# Fitting a minibinder to rhamnulose-1-phosphate aldolase

How can a small helical protein hold on to a surface that mixes charged groups with an aromatic ring? Charges prefer water unless they find suitable partners, while the ring offers a nonpolar face to cover. This is the problem posed by a site on rhamnulose-1-phosphate aldolase from Mangrovibacter, approached here with a 65-residue minibinder.

Target sequence: MQSILSSWFVTGMVKATSDMWLKGWDERNGGNISLRVDAADVEPYRNDFYAEPRCEELTQPAKELAGCWFLVTGSGKFFRNVQIDPAANLVLLRITDDGMAYHIHWGLSEGGLPTSELAAHLQSHAVRKQLSGDRDRVIMHCHATNLIALTYVLPLNAASFTRKLWEGSTECLVVFPNGIGIVPWMVPGTDGIGSATAEQMKSHSLVLWPHHGVFGTGPDLDEAFGLIDTAEKSSQVLVKVLSMGGMKQTITTEQLIALGKRFGVTPMAEALNA

Starting binder: MTAYAKYLRRRAAARAFIEKLKEKTGDPEIIRAAFDELDKQARNDSDDADERQQELKDSIMEAVS

Every structure and effect described comes from a structure prediction model's assessment of the interface, and none is measured. Each mutant is built from, and compared with, the best design so far, called the incumbent.

## 1. R43V

What does R43V, in the binder's second helix, do?

Result: Computed binding falls sharply, and the starting design remains the incumbent. Binder Arg43 lies against target Trp8 and forms salt bridges with Asp38 and Asp41, despite the target's positive Arg137 nearby. With valine, the complex cannot be modelled confidently. A short, uncharged branch probably cannot replace arginine's reach and charge.

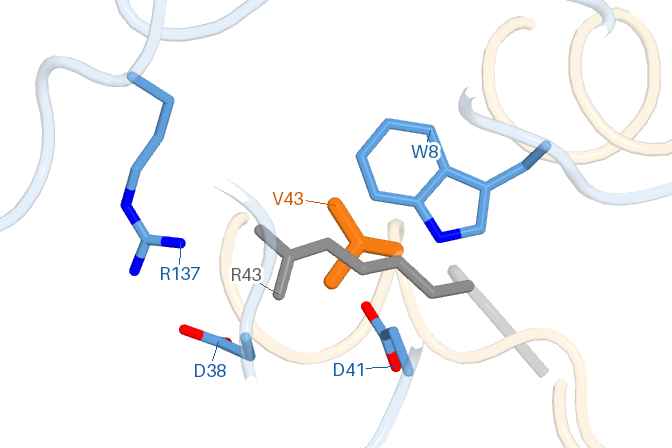
R43V beside target Trp8, Asp38, Asp41 and Arg137, with the old side chain gray, the new one orange and target residues blue. In every panel, a dashed line is a polar contact in that particular model; the text follows the consensus of the predictions, so the two can differ.

## 2. R15K

How does R15K, in the first helix, compare?

Result: This mutant ranks better and becomes the incumbent. Lysine keeps arginine's salt bridge to target Glu223, while binder Arg11 loses its bridge to Asp222. Either positive side chain can evidently pair here, but the contacts do not explain the gain.

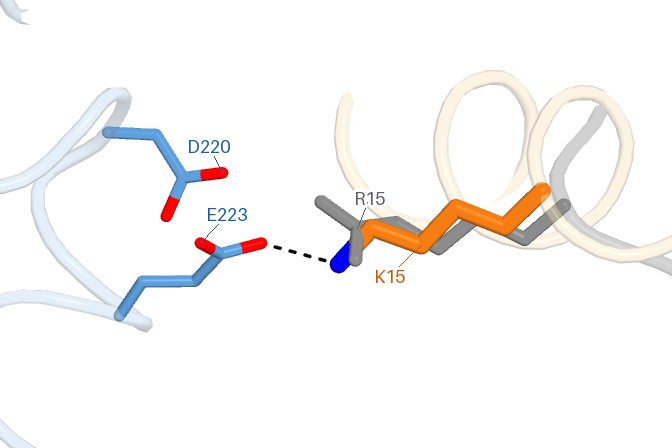
R15K with target Asp220 and Glu223.

## 3. A14S, F35Q and Q53H

What follows from A14S, F35Q and Q53H, one in each helix?

Result: Computed binding goes up, and all three edits are carried forward. None of these positions had a lasting target contact, and now only Gln35 grazes target Arg135. Elsewhere, binder Arg11 regains its bridge to Asp222, Arg32 hydrogen-bonds to the backbone of Ser132, and Tyr4 loses touch with Leu221. The benefit may be indirect, and no single edit can be credited.

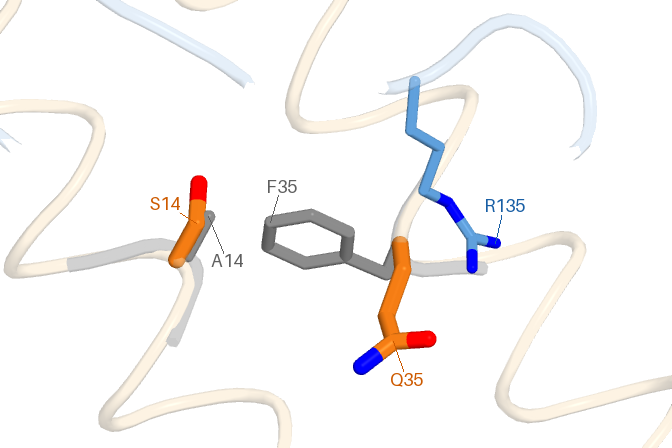
F35Q and A14S with target Arg135.

## 4. E29K and R32N

How does the second helix respond to E29K and R32N?

Result: The ranking hardly moves, so the incumbent stays. Binder position 29 makes no consistent contact with either side chain. Asn32 only brushes target Arg135, giving up arginine's packing and hydrogen bonds there and at Ser132. It also removes a close approach of positive charges, which may offset the loss.

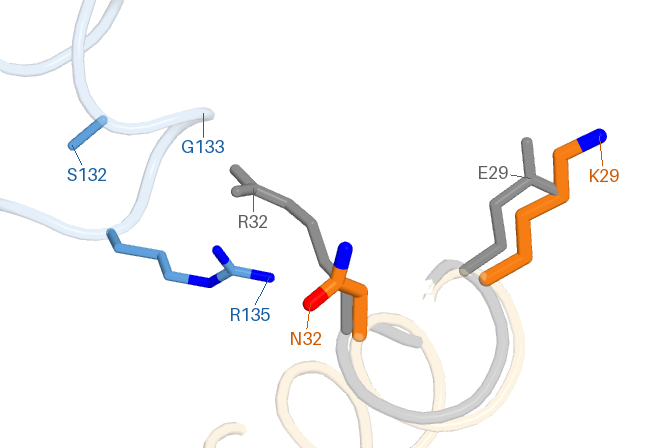
R32N and E29K with target Ser132, Gly133 and Arg135.

## 5. R11E and D45N

What happens with R11E in the first helix and D45N in a loop?

Result: The mutant ranks far worse and is dropped. No reliable complex emerges. In the incumbent, binder Arg11 pairs with target Asp220, Asp222 and Glu223, while Asp45 rests on Ser7 and Trp8 and hydrogen-bonds to Tyr45 and the Trp8 backbone. Glutamate should be repelled by that acidic cluster, although D45N may share the blame.

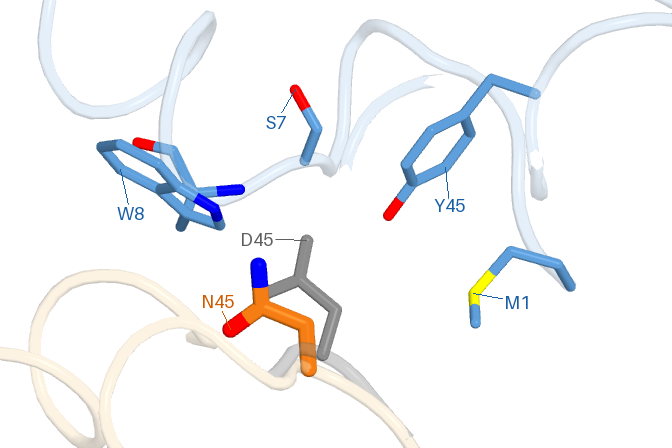
D45N, laid onto the earlier design's pose, with target Ser7, Trp8 and Tyr45.

## 6. L8I and K15N

Where do L8I and K15N, both in the first helix, leave the design?

Result: Computed binding drops steeply, and neither edit is kept. Binder Ile8 touches target Asp222 as leucine did, but neutral Asn15 loses the salt bridge to Glu223. Binder Tyr4 gains contacts, while Arg11 and Asp45 shed some packing. The missing charge is a plausible cause, though isoleucine's branched shape could also disturb the helix.

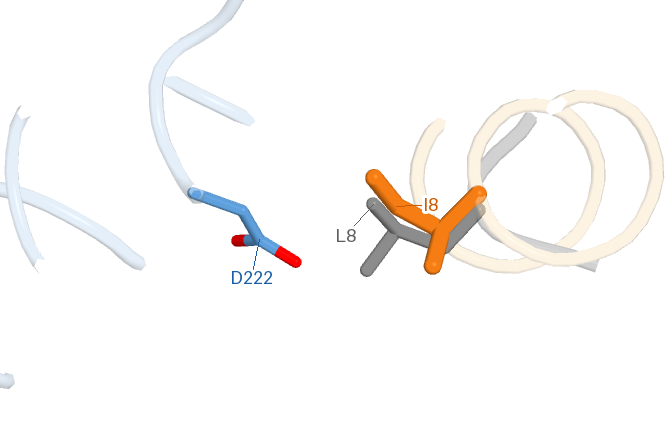
L8I with target Asp222.

## 7. R32N

What does R32N do alone?

Result: Computed binding is essentially unchanged, and the incumbent holds. Binder Asn32 again makes only glancing contact with target Arg135. Arginine's contacts here appear to bring little net benefit, and the earlier result with E29K was probably not two large effects cancelling.

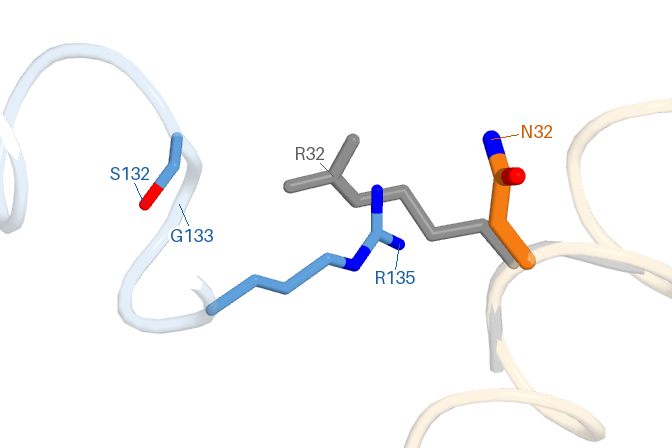
R32N with target Ser132, Gly133 and Arg135.

## 8. K20R

Does K20R, in the first helix, alter the ranking?

Result: It ranks worse, so the binder keeps Lys20. Both side chains are positive and neither steadily touches the target, which leaves the decline unexplained.

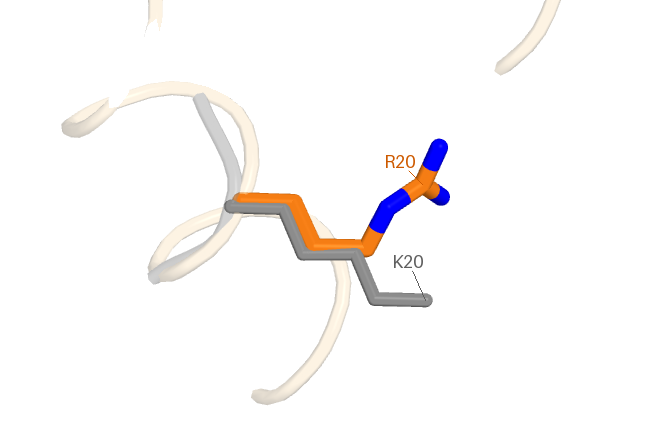
K20R, with no target residue close enough to draw.

## 9. R11Y

How does the binder fare with R11Y?

Result: Computed binding goes down heavily, and the edit is rejected. The model finds no convincing placement for the binder. Tyrosine offers bulk and a hydroxyl, but cannot reproduce arginine's salt bridges to target Asp220, Asp222 and Glu223. This edit isolates position 11 and suggests that its positive charge matters.

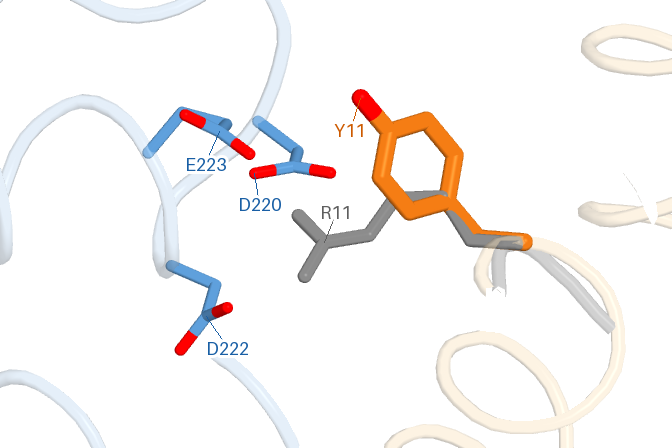
R11Y, laid onto the earlier design's pose, with target Asp220, Asp222 and Glu223.

## 10. A5E and E19A

What comes of combining A5E and E19A in the first helix?

Result: The pair ranks better and yields a new incumbent. Neither position has a persistent target contact before or after, and binder Arg32 loses its hydrogen bond to target Ser132. Moving a negative charge toward the helix's amino end may stabilize it, but the contacts offer no explanation.

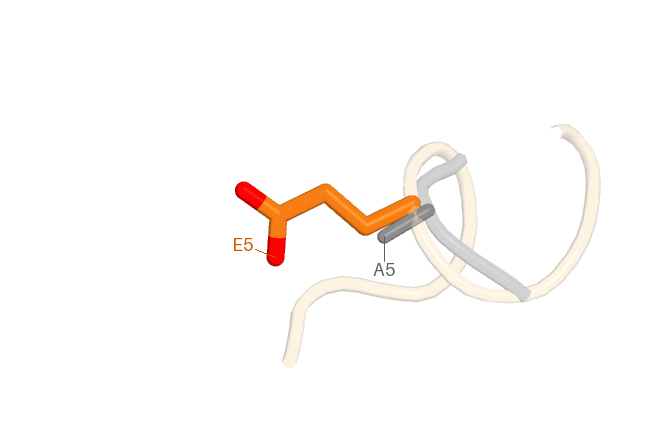
A5E, with no target residue close enough to draw.

## 11. Y4N, R32K and D36N

What is the effect of Y4N in the first helix with R32K and D36N in the second?

Result: The ranking is far worse, leaving the incumbent in place. The binder's position becomes uncertain. Its Tyr4 had covered target Trp8, Thr11, Gly12 and Lys15, with hydrogen bonds to Thr11 and the Asp222 backbone, and asparagine is probably too small for that role. D36N also removes the charge paired with target Arg135, while R32K keeps a like charge there. Their effects cannot be separated.

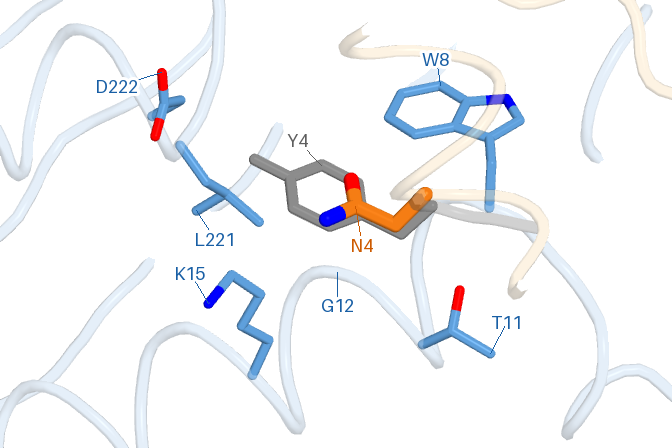
Y4N with target Trp8, Thr11, Gly12, Lys15, Leu221 and Asp222.

## 12. R32E and D45N

How do R32E and D45N perform together?

Result: Down goes computed binding, by a wide margin, and both are discarded. Binder Glu32 turns a like-charge encounter with target Arg135 into a salt bridge. Asn45 keeps the hydrogen bond to target Tyr45 but loses hold of Ser7 and Trp8. Since position 32 tolerated asparagine, D45N is the likelier culprit, though neither edit is tested alone.

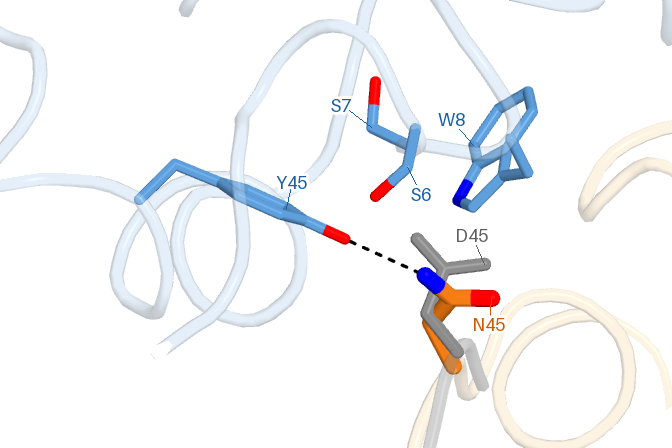
D45N with target Ser6, Ser7, Trp8 and Tyr45.

## 13. R43N

What does R43N bring to the second helix?

Result: This mutant ranks much worse, so Arg43 stays. No dependable binding arrangement is predicted. Asparagine is polar but, like valine, short and neutral. Polarity alone apparently cannot replace a side chain that lies along target Trp8 and brings a positive charge to Asp38 and Asp41.

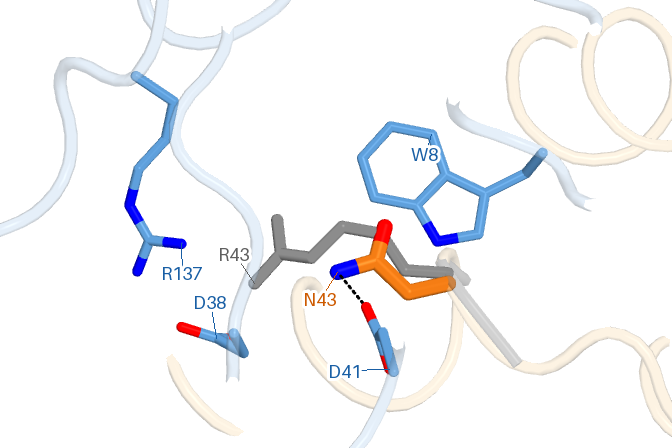
R43N with target Trp8, Asp38, Asp41 and Arg137.

## 14. Y4F and R43S

What happens when Y4F accompanies R43S?

Result: A large fall in computed binding rules the mutant out. Its docking is unresolved. Binder Phe4 retains the ring that sat by target Trp8 but lacks the hydroxyl, while Ser43 cannot form salt bridges with Asp38 and Asp41. Given the other substitutions at 43, R43S could suffice to explain the loss, leaving the hydroxyl's value unknown.

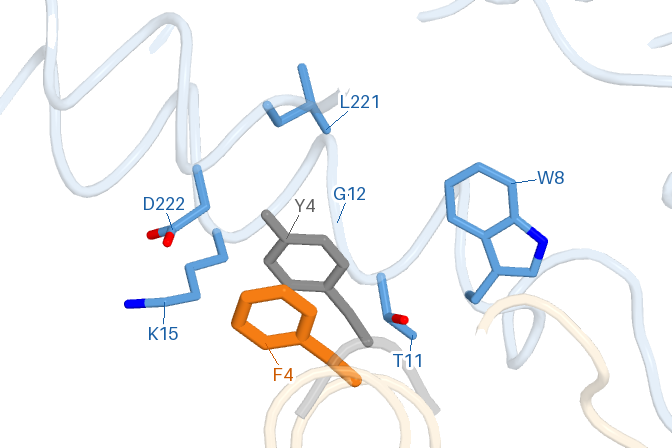
Y4F, laid onto the earlier design's pose, with target Trp8, Thr11, Gly12, Lys15 and Asp222.

## 15. A3R and L8N

How does the first helix take A3R and L8N?

Result: The mutant ranks far worse, and the incumbent stands. The model cannot place it with confidence. Binder Ala3 had fitted against target Trp8, and Leu8 against Asp222. Arginine may crowd the ring, while asparagine offers less packing and favors helices less than leucine. Either could be responsible.

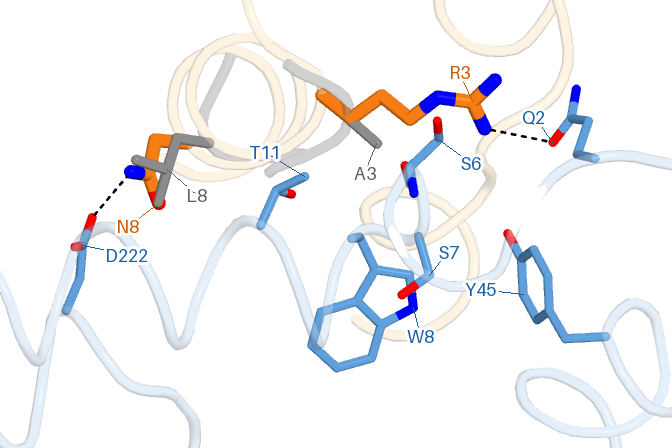
A3R and L8N with target Ser7, Trp8, Thr11, Tyr45 and Asp222.

## What this target favors

The best design is mutant 10, carrying A5E, A14S, R15K, E19A, F35Q and Q53H. It ranks far better than the start and has a confidently predicted interface.

Final binder: MTAYEKYLRRRAASKAFIAKLKEKTGDPEIIRAAQDELDKQARNDSDDADERHQELKDSIMEAVS

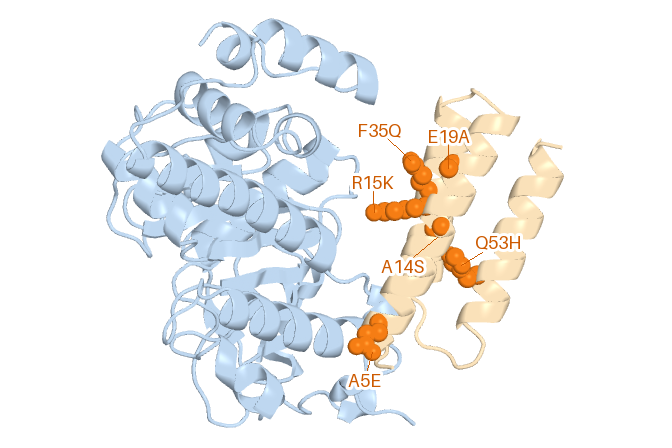
The final complex, with the target pale blue, the binder pale orange and side chains that differ from the start as orange spheres.

The predictions most clearly favor long, positive side chains facing the target's two acidic patches: binder Arg43 at Asp38 and Asp41, and Arg11 at Asp220, Asp222 and Glu223. Lysine is preferred to arginine at binder position 15, beside Glu223.

Around target Trp8, they favor keeping the binder's small Ala3, aromatic Tyr4 and acidic Asp45. Leu8 against target Asp222 and Asp36 against Arg135 also look worth keeping, though all this evidence comes from combined edits. Binder position 32 is more permissive, and even off-interface edits can shift the ranking either way.

Above all, the predictions argue against short, neutral residues at binder position 43, against removing the positive charge at 11, and against trading established contacts around target Trp8 for a new salt bridge elsewhere.